Target, a DUF427 domain-containing protein from Paracoccaceae: MTDASDHTGLDLTIRPAEGKWVAYTGGAIYAETSAAIELVAGDLPPVIFFPRADVAMAFFDRSSKATHAPGMGEATHFSIDAKSKVLDSAALSYEAPEAGAEAIRDYVTFNTDVVTVEKH

Starting minibinder, 91 residues: MSKEELEEILKEIIDEVFEILKADYFEDFDDRQYKKMKEYLRESIDDKEEFLQHLKFLKNRVSAGGGEGAEEAIEALDFLERLYKKIRSQQ

The site centres on target residues Ala53 to Asp61, flanked by Gly27 to Glu32 and Asp81 to Lys83. Binder helix 2 rests against target Ala58 and Phe59 and forms salt bridges with target Asp61. Helix 3 lays Phe57 on a largely nonpolar patch and reaches the flanks with Lys56 and Arg61. Below, residues belong to the binder unless marked as the target's.

All structures and binding outcomes here are predictions, with no experiments behind them. Each mutant is compared with the reference, the best design so far, which is initially the starting sequence.

## Mutant 1

For p.Lys36Glu, p.Lys56Tyr and p.Phe57Leu, predicted binding suffers. The mutant cannot be placed reliably, so only the old contacts offer clues. The lysines pair with target Asp61 and Glu32, respectively, and losing both salt bridges while shrinking Phe57 probably costs too much.

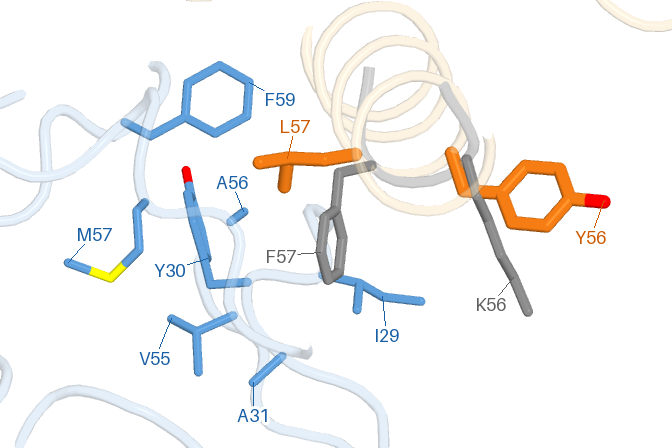
Mutations p.Phe57Leu and p.Lys56Tyr overlaid on the reference pose, with old side chains gray, new ones orange and target residues, including Ile29, Tyr30 and Val55, blue. These views use one predicted model apiece and draw its polar contacts as dashes; the text goes by what most predictions agree on, which may be fewer bonds.

## Mutant 2

With p.Asp28Gly, p.Arg32Met and p.Met37Tyr, the modelled interaction loses strength, and its geometry is uncertain. Methionine cannot replace the Arg32 salt bridge to target Asp61, and tyrosine may fit poorly where the flexible Met37 meets target Phe59.

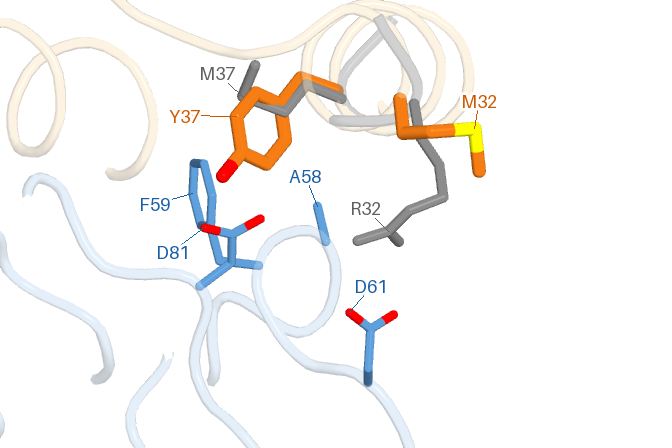
Mutations p.Met37Tyr and p.Arg32Met overlaid on the reference pose, near target Phe59 and Asp61.

## Mutant 3

Predicted affinity is down for p.Tyr40Phe, p.Gln53Phe and p.Arg61Ser. No dependable pose emerges. In the reference, Arg61 lies against target Phe59 and hydrogen-bonds to the backbone of target Asp81 and Ala82, a span probably beyond serine.

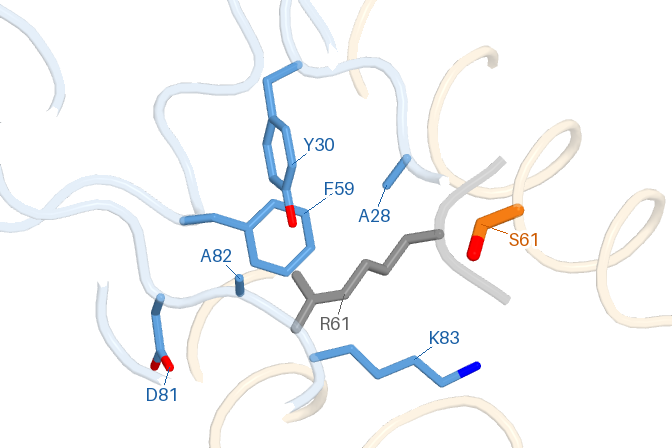
Mutation p.Arg61Ser with target Phe59, Asp81 and Ala82.

## Mutant 4

Together, p.Leu41Phe, p.Glu49Arg and p.Ala64Ile are predicted to enhance affinity. Arg49 forms a salt bridge with target Asp54, where glutamate has no stable contact. Ile64 covers target Gly27 and Ala28 as alanine does, but offers more nonpolar surface, while position 41 stays off the interface. His54 also gains a hydrogen bond to the backbone of target Val55. The new charge pair is a plausible contributor, and all three mutations enter the reference.

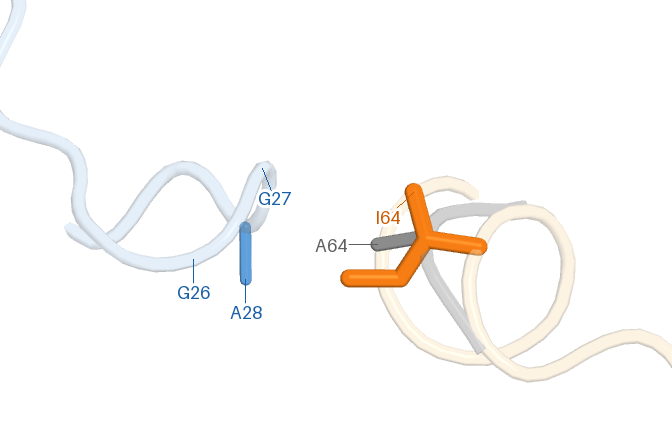
Mutation p.Ala64Ile beside target Gly26, Gly27 and Ala28.

## Mutant 5

With p.Gln53Tyr and p.Lys56Tyr introduced, computed affinity falls sharply. The binder finds no convincing placement. Both original residues hold target Glu32, Gln53 by a backbone hydrogen bond and Lys56 by a salt bridge, and two bulky, neutral rings seem poor substitutes.

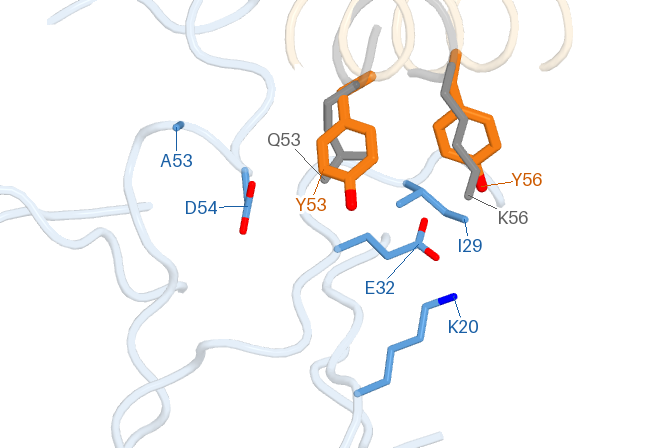
Mutations p.Gln53Tyr and p.Lys56Tyr near target Lys20, Glu32 and Asp54.

## Mutant 6

For p.Gln53Asn and p.His54Asn, predicted binding improves greatly. Position 53 leaves the backbone of target Glu32 and hydrogen-bonds to target Asp54 and the backbone of target Ala53. Asn54 keeps histidine's bonds to the target backbone at Val55 and Met57 and adds one at Ala58. Short amides, able to donate and accept hydrogen bonds, appear well matched to this exposed main chain. Both mutations are carried forward.

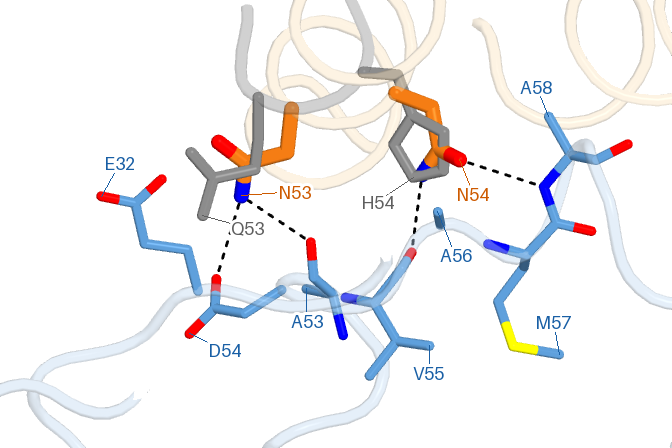
Mutations p.His54Asn and p.Gln53Asn with target Glu32 and Ala53 to Ala58.

## Mutant 7

With p.Lys36Tyr and p.Lys56Gln, the modelled interaction is far weaker than the reference. Tyr36 still touches target Asp61 but gives up the salt bridges to target Asp61 and Asp81, and Gln56 lets go of target Glu32. These acidic groups apparently need positive partners.

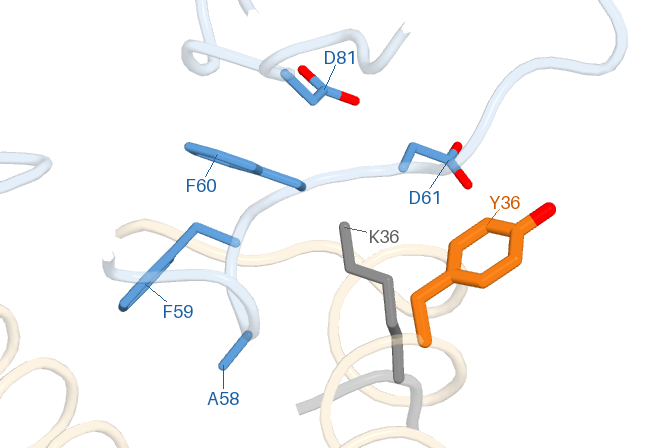
Mutation p.Lys36Tyr with target Phe59, Asp61 and Asp81.

## Mutant 8

Predicted affinity is sharply down for p.Arg49Lys, p.Arg61Lys and p.Ile64Val. Lys49 preserves the salt bridge to target Asp54. However, Lys61 loses arginine's contacts with target Ala82 and Lys83, and Val64 no longer reaches target Ala28. Every charge is conserved, which suggests that side-chain size and shape matter too.

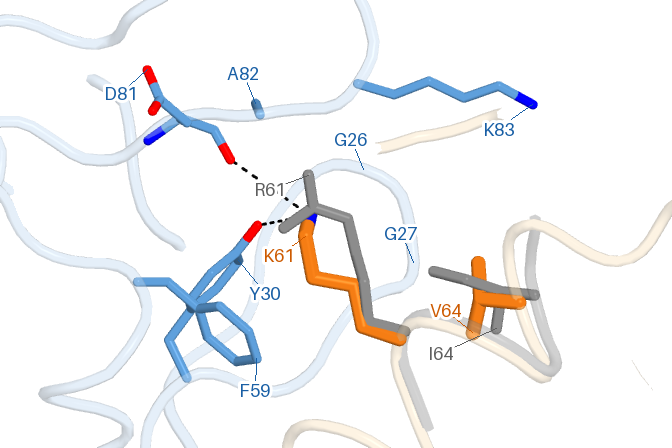
Mutations p.Arg61Lys and p.Ile64Val with target Gly27, Tyr30, Ala82 and Lys83.

## Mutant 9

The pair p.Glu50Ile and p.Arg61Val is predicted to reduce affinity. Position 50 still touches target Ala53. Val61 retains only target Phe59, dropping arginine's hydrogen bonds to target Tyr30, Asp81 and Ala82, so it is the likelier cause.

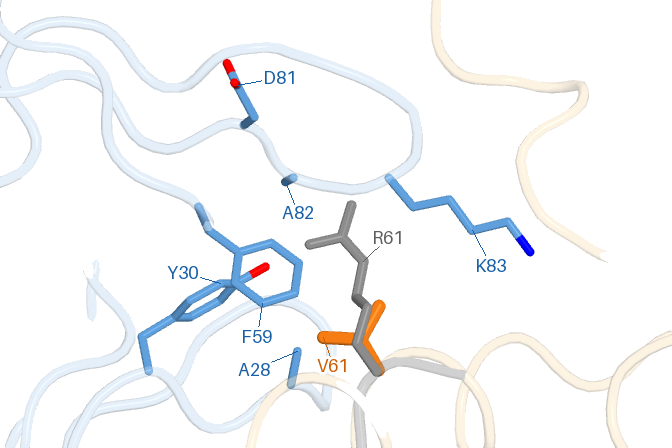
Mutation p.Arg61Val among target Tyr30, Phe59 and Asp81.

## Mutant 10

With p.Asp28Phe and p.Met37Gln introduced, computed affinity falls. Asp28 only grazes target Lys83, and Phe28 finds no lasting partner. Gln37 keeps methionine's contact with target Phe59 and adds target Ala58, but Phe29 and Lys36 both lose hold of target Phe59. Poorer coverage of that ring may explain the decline.

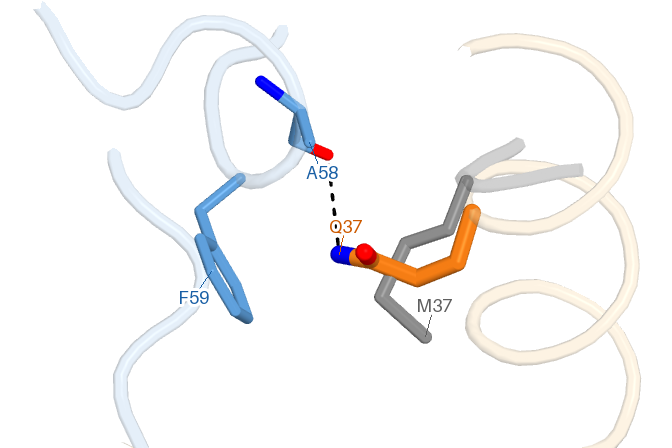
Mutation p.Met37Gln beside target Ala58 and Phe59.

## Mutant 11

For p.Glu50Asp and p.Leu58Lys, predicted binding suffers badly. There is no trustworthy model of this complex. In the reference, Glu50 touches target Ala53 and Leu58 sits against target Phe59, where a charged lysine would probably be costly to bury.

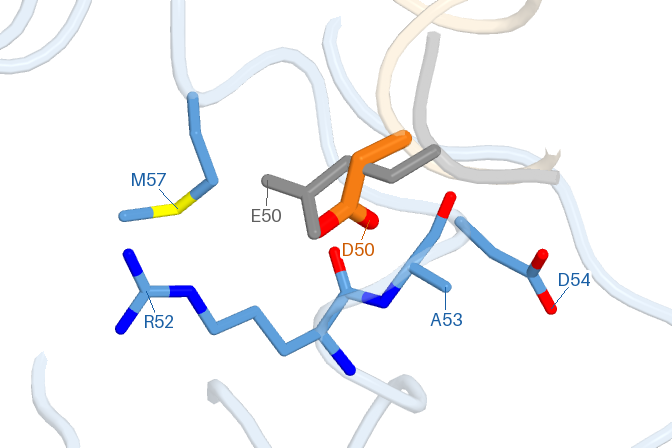
Mutation p.Glu50Asp overlaid on the reference pose, near target Arg52, Ala53 and Asp54.

## Mutant 12

With p.Ile20Lys and p.Glu50Ala, the modelled interaction gains strength. Position 20, in helix 1, has no stable target contact before or after, and Ala50 touches target Ala53 as glutamate does. A salt bridge appears elsewhere, between Asp28 and target Lys83, but the mutated residues' own contacts do not explain the gain. Both mutations join the reference.

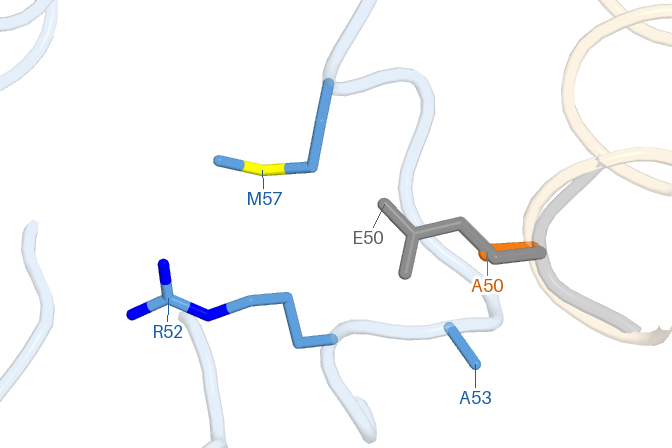
Mutation p.Glu50Ala with target Arg52, Ala53 and Met57.

## Mutant 13

Predicted affinity is steeply down for p.Asn54Gln and p.Phe57Leu. The longer amide loses the backbone hydrogen bond to target Val55, while leucine keeps part of the Phe57 patch but misses target Ala31 and Asp54. Either could loosen the close fit of helix 3.

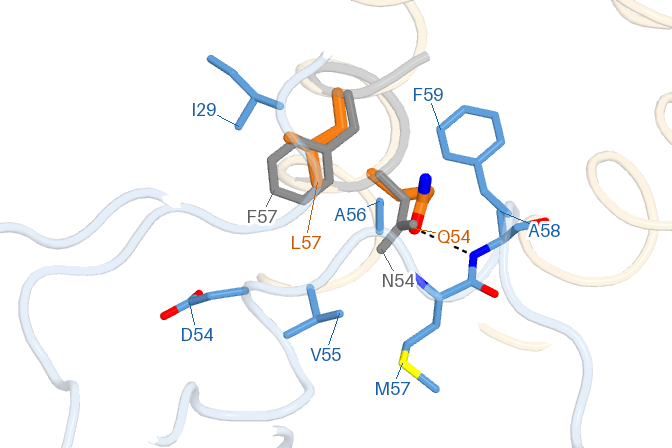
Mutations p.Phe57Leu and p.Asn54Gln with target Ile29 and Asp54 to Phe59.

## Mutant 14

Combining p.Lys36Gln and p.Arg61Phe is expected to reduce affinity. Gln36 trades lysine's salt bridges for a hydrogen bond to target Asp61. Phe61 preserves the packing against target Phe59, Ala82 and Lys83 but none of arginine's hydrogen bonds, suggesting that bulk alone is insufficient.

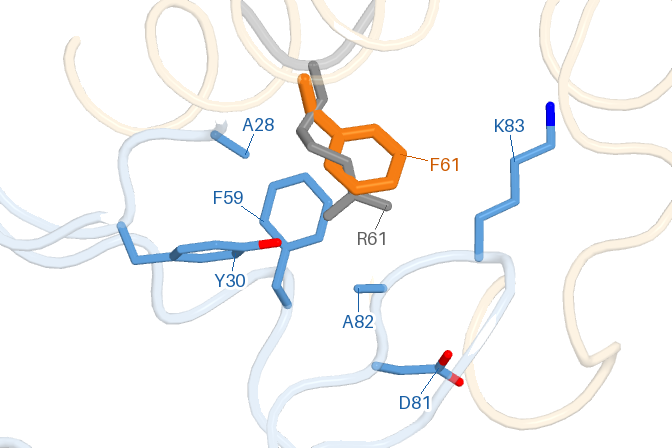
Mutation p.Arg61Phe among target Phe59, Ala82 and Lys83.

## Mutant 15

With p.Gln33Tyr, p.Ala50Trp and p.Arg61Gln introduced, computed affinity falls a long way. The pose is unresolved. Large rings may crowd the spots where Gln33 meets target Asp81 and Ala50 meets target Ala53, and glutamine lacks the reach and charge of Arg61.

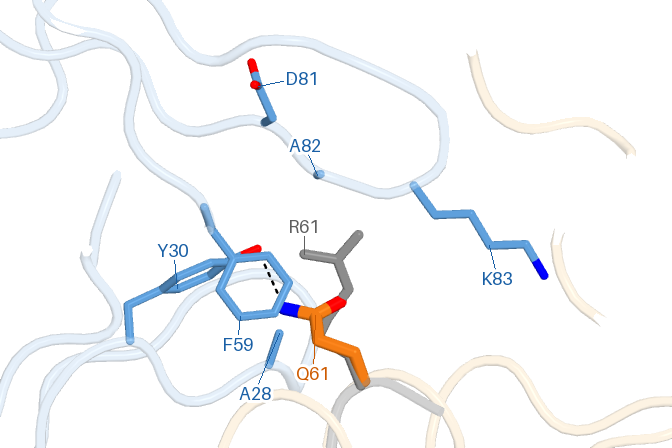
Mutation p.Arg61Gln near target Tyr30, Phe59 and Asp81.

## Mutant 16

For p.Ala50His and p.Lys56Glu, predicted binding suffers. His50 maintains the contact with target Ala53, whereas Glu56 loses the salt bridge to target Glu32. Replacing that attraction with a like charge is the more probable cause.

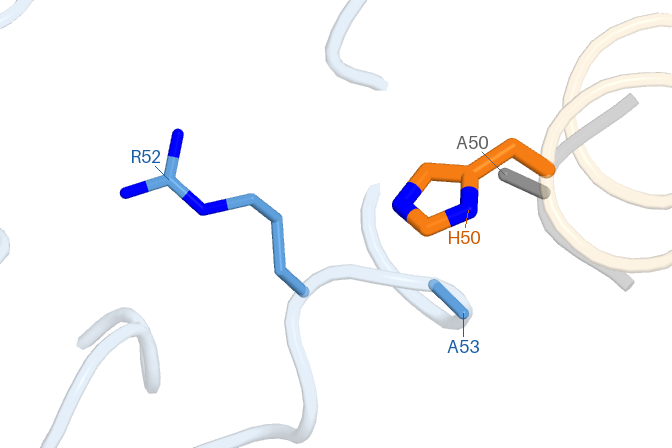
Mutation p.Ala50His beside target Arg52 and Ala53.

## Final design

The best design is mutant 12, with a confidently modelled interface and far better predicted binding than the start. It carries p.Ile20Lys, p.Leu41Phe, p.Glu49Arg, p.Glu50Ala, p.Gln53Asn, p.His54Asn and p.Ala64Ile.

Final sequence: MSKEELEEILKEIIDEVFEKLKADYFEDFDDRQYKKMKEYFRESIDDKRAFLNNLKFLKNRVSIGGGEGAEEAIEALDFLERLYKKIRSQQ

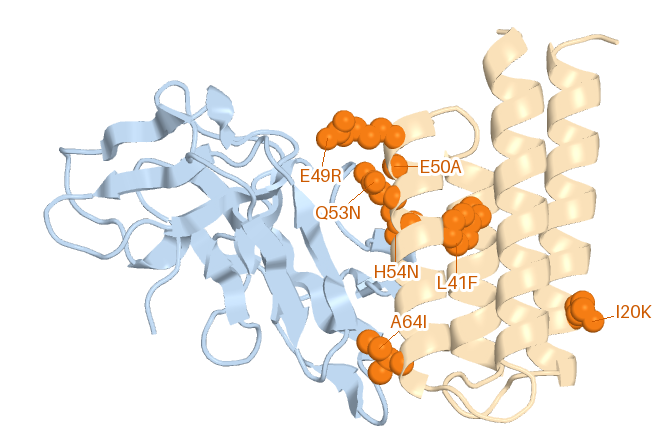
The final complex, with the target pale blue, the binder pale orange and side chains that differ from the start as orange spheres.

## What the target wants

Because mutations always come in groups, preferences at single positions are inferences. The predictions favor positive side chains facing the target's acids: Arg32 and Lys36 at target Asp61 and Asp81, Arg49 at target Asp54, and Lys56 at target Glu32. They favor asparagines at 53 and 54 to hydrogen-bond with the target backbone, and arginine at 61 to combine packing with hydrogen bonding. Nonpolar coverage comes from Phe57 over target Ile29, Val55 and Ala56, from Phe29, Met37 and Leu58 around target Phe59, and from Ile64 on target Gly27 and Ala28. Alanine suffices at 50.

The predictions disfavor removing the positive charge at 36 or 56, replacing Arg61, and putting polar residues at 37 or 58. Even conservative swaps, such as lysine at 61, glutamine at 54 or leucine at 57, appear only in mutants with weaker predicted binding.